# Mutations in a minibinder against acyl-CoA thioester hydrolase

Target, acyl-CoA thioester hydrolase: MTSTMLEPAVEFGKIEQAIIHFDDLDASGLMHNARYALVLERVLSIYWARFGFSYEGGLPTSSDVVSAVREFSITYHVPIRGTGPVDVHFWVEKLGGSSAVYGFRFLSADHGTVHAEGRRVMVKFDPRTGRPDAWTPAGREVAAGLAKE

Starting binder: SSSLIDISIDLDNGEPVQVESEKNEDGNSVIADAYKDGDDESPDLFVYDKNDELVYYLDVESEEALEKAIDEGKIEYELIDGIHYFTVNPDKI

Backbone model:
């Protein structure tokens, strides 16, 4: 049987499906503006976990998972209405010594609508010192695989 | 001025570089952090206060962010012979 779980093809980055749940909606039945950041974080976490980078067991599996978001910007174009599937397209615009700049879009399931788009800047840090902590070669390779050119 | 912090980084391809300044008289310090991949250089600046708390971050490759930081007097920047030179003014942060 041919798998129907093949990932959609894109020119760069990755698309991951997310499900919008009732508790993601505001009183108007639209996805709450703050929930976009959380959904993006969840799809990124799922993607990285496939390569062994996670907080499985409650502790980081690698220094590469210890990071903070320094900047998050989003433009809301067409509201996501109600519950159900959406697609999150993400890529890496810049990969620094200890940082990554993600670009992202929220797409309708048929990709005919761009609901929102933006940037997410994260910096890896050493929790003992608070200083930036460089990517390991393995983590850098995963991040580089998401590069937009 | 004794409050300004000068820092520079010189990159070799494929090697991450992180340089930390001395503290100025107010206890501020700066880290320059970068990685060179071919022609792509992605320097970042991190500015810390006297309590070692991060008070400013700059993605130097973001043209918009860099121009704003320069316009606000927070940063001076030059790229000379492949070396990135920064002067940081914590008083503007």
């Amino acid at each position: 049987m041919t798998s129907t779980m093949l990932e959609p093809a894109v020119e760069f980055g990755k698309i991951e499906q997310a499900i919008i749940h009732f508790d993601d909606l505001d009183a108007s039945g639209l996805m709450h503006n703050a929930r976009y950041a959380l959904v993006l974080e969840r799809v990124l976490s799922i993607y990285w976990a496939r390569f062994g980078f996670s907080y499985e067991g409650g502790l980081p599996t690698s220094s590469d998972v210890v990071s903070a978001v320094r900047e998050f910007s989003i433009t809301y174009h067409v509201p996501i209405r109600g519950t159900g599937p959406v697609d999150v397209h993400f890529w890496v615009e810049k990969l620094g010594g200890s940082s990554a700049v993600y670009g992202f879009r929220f797409l309708s399931a048929d990709h005919g609508t761009v609901h929102a788009e933006g940037r997410r800047v994260m910096v890896k840090f050493d929790p003992r010192t608070g200083r930036p902590d460089a990517w390991t070669p393995a983590g850098r390779e995963v991040a580089a695989g998401l590069a937009k050119e | 001025s004794s409050s300004l912090i000068d820092i520079s980084i010189d990159l070799d391809n494929g090697e991450p570089v992180q340089v930390e300044s001395e503290k100025n008289e107010d206890g501020n310090s700066v880290i320059a952090d970068a990685y060179k991949d071919g022609d792509d250089e992605s320097p970042d600046l991190f500015v810390y206060d006297k309590n070692d708390e991060l008070v400013y971050y700059l993605d130097v490759e973001s043209e918009e962010a860099l121009e704003k930081a320069i316009d606000e007097g927070k940063i001076e920047y030059e790229l000379i012979d492949g070396i990135h030179y920064f002067t940081v003014n914590p008083d503007k942060i």

All structures here are computer models, and every effect on binding is predicted from them rather than measured.

## Candidate 1: L54N

Leu54, in a binder loop, rests against the target's Arg70. With asparagine in its place, predicted affinity is far lower, and the starting design remains the parent. The candidate has no reliably modelled binding position, so lost nonpolar contact with the arginine is only a possible cause.

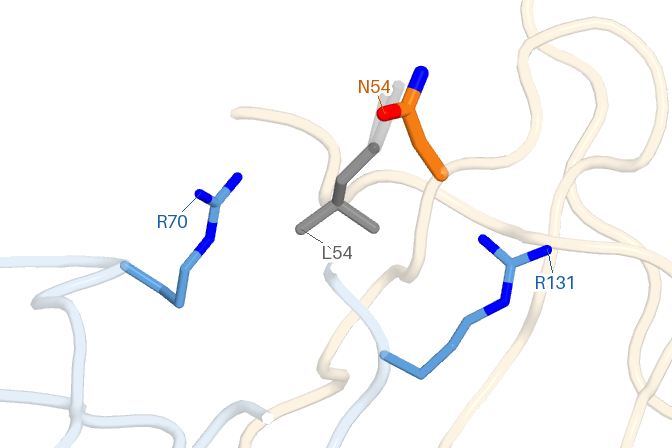
L54N overlaid on the parent's pose, with the old side chain gray, the new one orange, and target residues Arg70 and Arg131 blue. The close-ups each come from a single predicted structure, whose polar contacts are dashed; the text goes by what most predictions agree on, which may be fewer bonds.

## Candidate 2: Q18M/S42Y

Gln18 on binder strand 2 hydrogen-bonds to the backbone of target Pro132, while Ser42 on strand 4 touches target Lys94. The double mutant scores far below the parent and is set aside. Its placement is uncertain. Methionine cannot donate glutamine's hydrogen bond, but either mutation could be responsible.

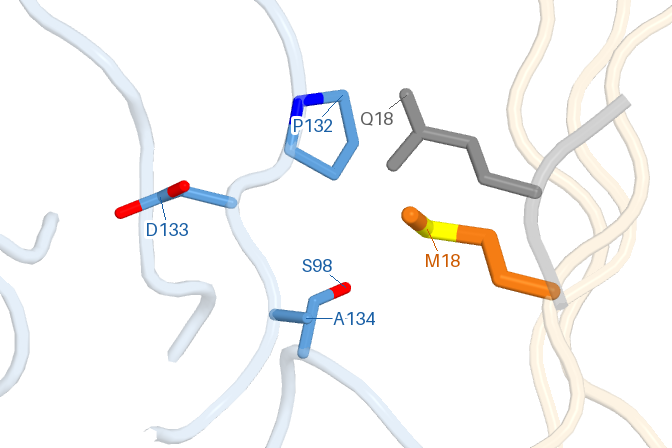
Q18M beside target Ser98, Pro132, Asp133 and Ala134.

## Candidate 3: D33Q

Asp33 on binder strand 3 lies against target Gly97 and hydrogen-bonds to both the backbone and side chain of target Ser98. Glutamine is predicted to be deleterious, so aspartate stays. No dependable pose emerges; a longer, uncharged side chain may fit this target loop poorly.

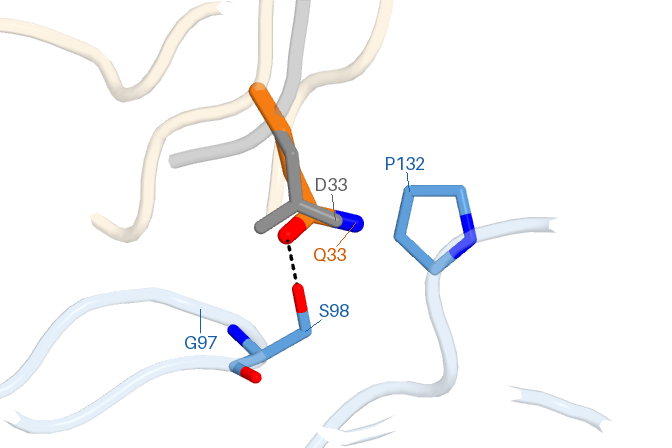
D33Q near target Gly97, Ser98 and Pro132.

## Candidate 4: E20Q

Glu20 on binder strand 2 forms a salt bridge with target Arg131. Computed binding goes down sharply with glutamine, and the parent stands. The new contacts are unresolved, but because glutamine keeps nearly the same shape, the missing negative charge is the likely cause.

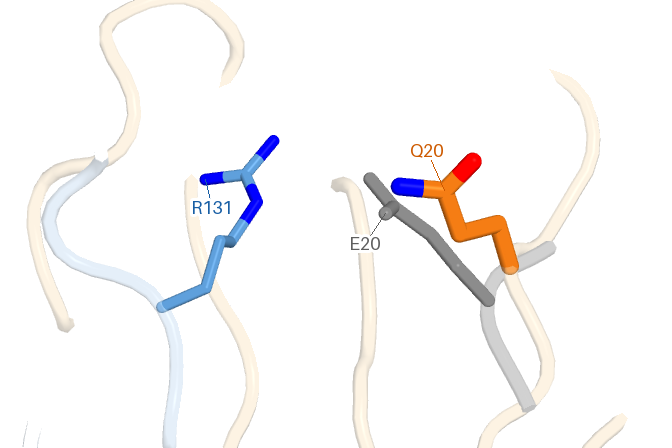
E20Q superimposed on the parent's pose, with target Arg131.

## Candidate 5: A34G/E61D

Ala34 on binder strand 3 grazes target Gly97, and Glu61, in a binder loop, leans on target Lys94. Shortening both gives a candidate that ranks higher and becomes the parent. Gly34 and Asp61 keep the same partners, while binder Asp33 loses its contact with target Gly97 and its bond to the Ser98 backbone. These contacts do not explain the gain, and neither mutation can be credited alone.

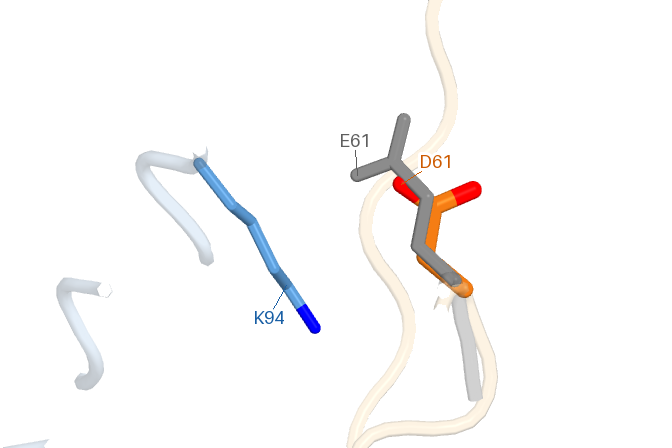
E61D next to target Lys94.

## Candidate 6: L54N

The loop mutation is repeated in the new parent, where binder Leu54 only brushes target Arg70. Predicted affinity is again much lower, and leucine is retained. The complex cannot be modelled with confidence, and so faint an original contact hardly accounts for so large a drop.

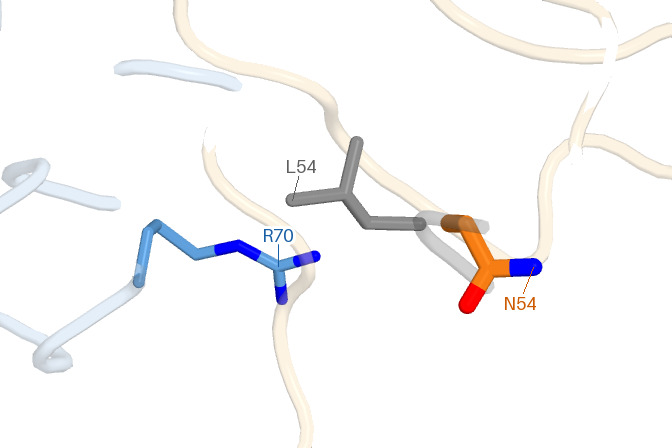
L54N laid onto the parent's pose beside target Arg70.

## Candidate 7: Y35E

Tyr35 on binder strand 3 lies against Arg140 in a target helix. The glutamate candidate ranks far lower and is dropped, with no trustworthy pose. Although glutamate could in principle pair with arginine, the result suggests that this site favors a broad aromatic surface over an opposite charge.

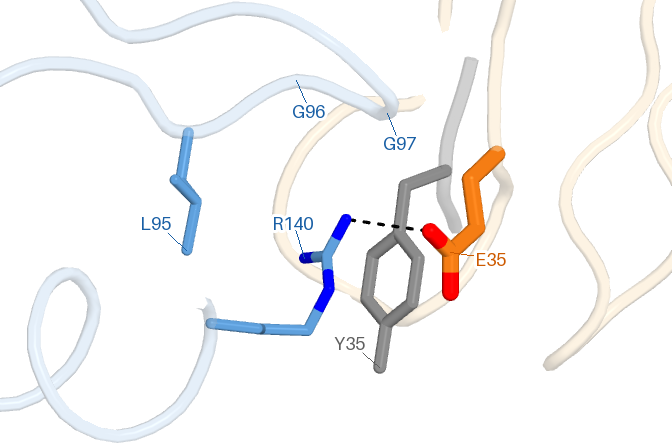
Y35E with target Leu95, Gly96, Gly97 and Arg140.

## Candidate 8: P43V

Pro43 on binder strand 4 hydrogen-bonds through its backbone to target Lys94. Valine is predicted to be beneficial and is carried forward. Val43 keeps that bond, and binder Asp33 regains its bond to the backbone of target Ser98. Valine generally suits a β-strand better than proline does, so the gain may come from a more regular strand.

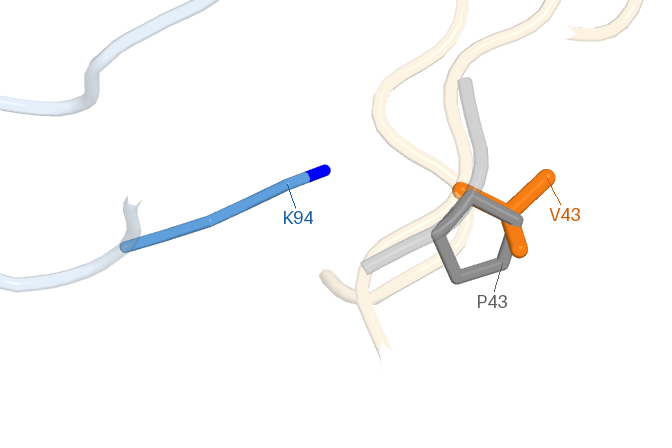
P43V alongside target Lys94.

## Candidate 9: Y35A/D44R

Binder Tyr35 contacts target Arg140, while Asp44 on binder strand 4 makes a salt bridge with target Lys94 and a hydrogen bond to target Ser99. With alanine and arginine in their places, computed binding goes down steeply, and neither is kept. The binding position is uncertain. Removing the ring and putting a positive charge near the lysine could both contribute.

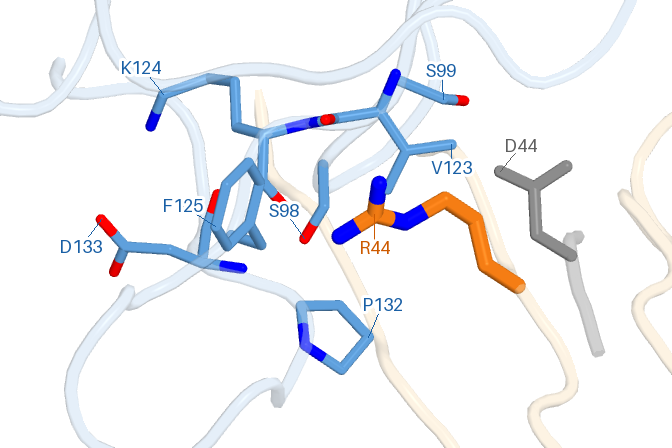
D44R overlaid on the parent's pose, among target residues including Ser98, Ser99, Val123 and Pro132.

## Candidate 10: D59W

Asp59 on binder strand 5 sits against target Lys94 and forms salt bridges with it and target Arg119. Tryptophan is predicted to be neutral, leaving the parent unchanged. Its ring spreads over target Lys94, Val101 and Arg119. Binder Asp44 and Asp61 lose their salt bridges to that lysine, and the backbone hydrogen bond to it shifts from binder Val43 to Glu41. Added packing appears to offset the lost charge pairing.

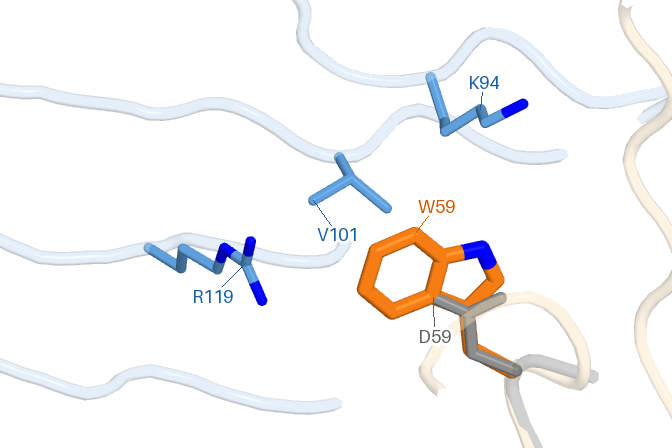
D59W with target Lys94, Val101 and Arg119.

## Candidate 11: D12K

Asp12 sits in a binder loop with no lasting contact with the target. Reversing its charge leaves predicted affinity about the same, and the mutation is not adopted. Lys12 also finds no partner, probably because it lies outside the interface.

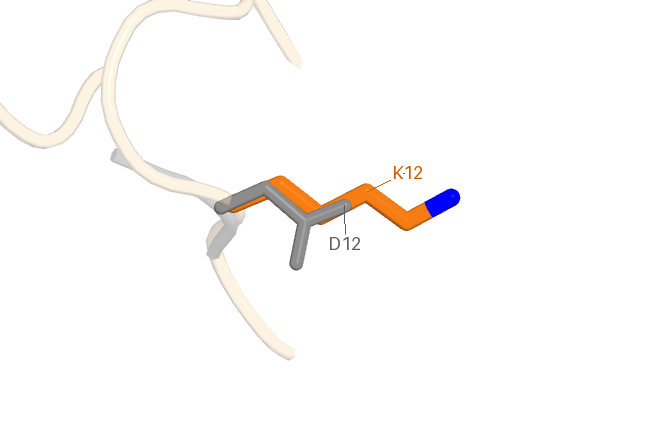
D12K, with no target residue near enough to draw.

## Candidate 12: F46E

Phe46 on binder strand 4 nestles against target Val123 and Pro132. The glutamate candidate scores below the parent and is discarded. Glu46 reaches only the proline. Binder Tyr35 gains contact with target Gly97, but binder Asp33 loses its bond to the target's Ser98 backbone, and target Lys94 loses its hydrogen bond with binder Val43 and its packing with binder Asp59. A carboxylate is probably a poor match for the nonpolar patch that the ring covers.

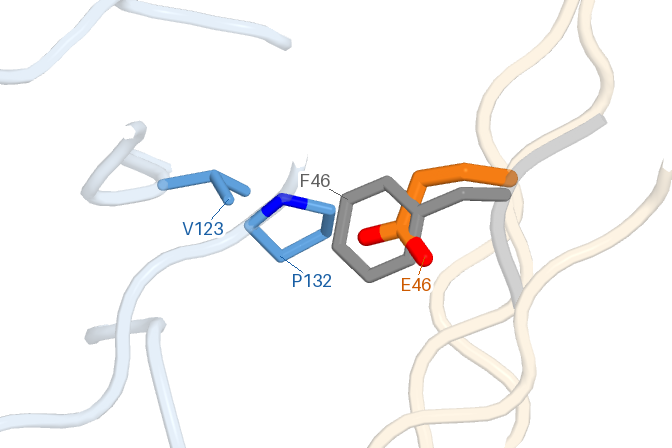
F46E facing target Val123 and Pro132.

## Candidate 13: D40K

Asp40 on binder strand 4 has no consistent partner on the target. Computed binding goes up with lysine, making this candidate the parent. Lys40 just reaches target Glu149. No salt bridge is evident, but replacing repulsion with attraction near that acid may help even at a distance.

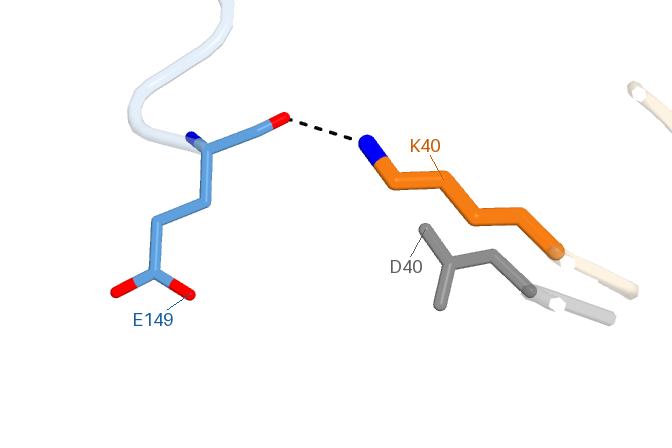
D40K and target Glu149.

## Candidate 14: K40D/D52N

Binder Lys40, which skims target Glu149, reverts to aspartate, while binder loop residue Asp52, salt-bridged to target Arg131, becomes asparagine. The pair ranks lower and is not retained. Asp40 makes no stable contact, and Asn52 holds the arginine by a hydrogen bond alone. Undoing the previous gain could explain the drop, so the cost of the lost salt bridge is unknown.

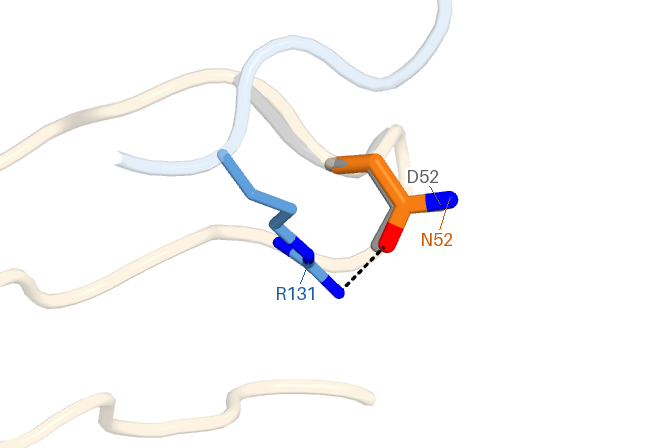
D52N beside target Arg131.

## Candidate 15: D44E

Binder Asp44, which links target Lys94 and Ser99, is lengthened by one methylene group. Predicted affinity is lower, so aspartate remains. Glu44 keeps the hydrogen bond to the serine but loses the salt bridge. Binder Val43 loses its backbone bond to the lysine, and binder Ser42 switches its hydrogen bond from the backbone of target Leu95 to Lys94. With charge unchanged, side-chain length seems to matter here.

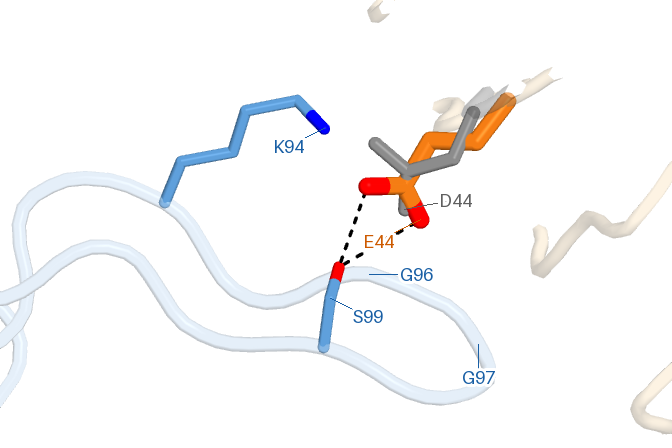
D44E among target Lys94, Gly96, Gly97 and Ser99.

## Candidate 16: D33T/D59P

In the parent, binder Asp33 hydrogen-bonds to target Ser98, and binder Asp59 meets target Lys94 through packing and a salt bridge. Together, threonine and proline are predicted to be strongly deleterious, and both are rejected. No convincing pose is found. Threonine may fit the target loop poorly and proline may distort binder strand 5, but their effects cannot be separated.

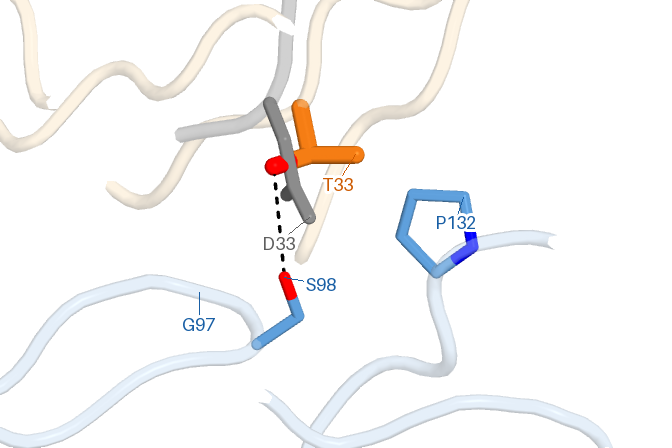
D33T near target Gly97, Ser98 and Pro132.

## Candidate 17: S42W/L54N

Binder Ser42 touches target Lys94 and hydrogen-bonds to the backbone of target Leu95, while binder Leu54 rests on target Arg70. This candidate scores above the parent and replaces it. Trp42 gives up the hydrogen bond and lies across target Lys94, Leu95 and Gly96, and Asn54 hydrogen-bonds to the arginine. Since L54N alone ranks far lower in earlier parents, the broad ring may anchor a pose that accommodates asparagine. However, S42W is never tested alone, and the inherited Val43 and Lys40 could also alter the effect of Asn54.

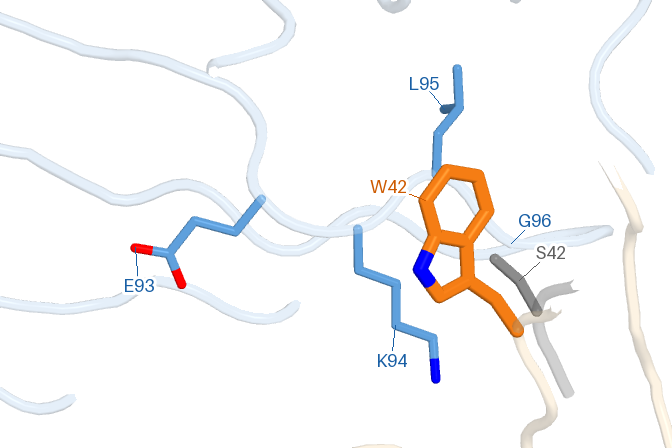
S42W with target Glu93, Lys94, Leu95 and Gly96.

## The design carrying A34G/D40K/S42W/P43V/L54N/E61D

Candidate 17 is the best overall, with a confidently modelled interface and far higher predicted affinity than the starting binder.

Final sequence: SSSLIDISIDLDNGEPVQVESEKNEDGNSVIADGYKDGDKEWVDLFVYDKNDENVYYLDVDSEEALEKAIDEGKIEYELIDGIHYFTVNPDKI

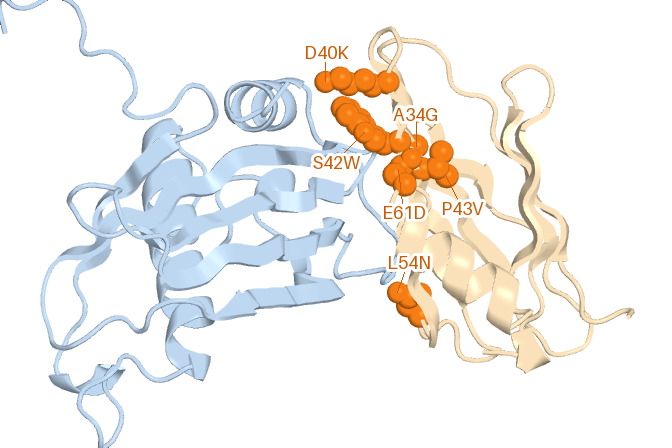
The final complex, with the target pale blue, the binder pale orange and side chains that differ from the start as orange spheres.

## What this target wants from a binder

The predictions favor acidic side chains facing the target's basic and polar residues. Single mutations support binder Glu20 opposite target Arg131, Asp33 at target Ser98, and a short Asp44 between target Lys94 and Ser99. Binder Asp52, Asp59 and Asp61 add salt bridges, although tryptophan serves about as well at position 59. Position 40, near target Glu149, instead favors lysine over aspartate.

Aromatic rings supply much of the modelled packing: binder Tyr35 on target Arg140, Phe46 on target Val123 and Pro132, and Trp42 across target residues 94 to 96. Valine is preferred to proline at binder position 43, where the backbone makes the bond. Binder Pro16, Ile31, Tyr48 and Tyr57 also contact the target but are never varied, and Gln18, which bonds to the target's backbone, changes only as part of a pair.

The predictions argue against neutralizing binder Glu20, putting glutamine at 33, lengthening Asp44, or replacing the rings at 35 and 46 with acids. Gly34 and Asp61 are supported only together, and Asn54 only in the design that also carries Trp42.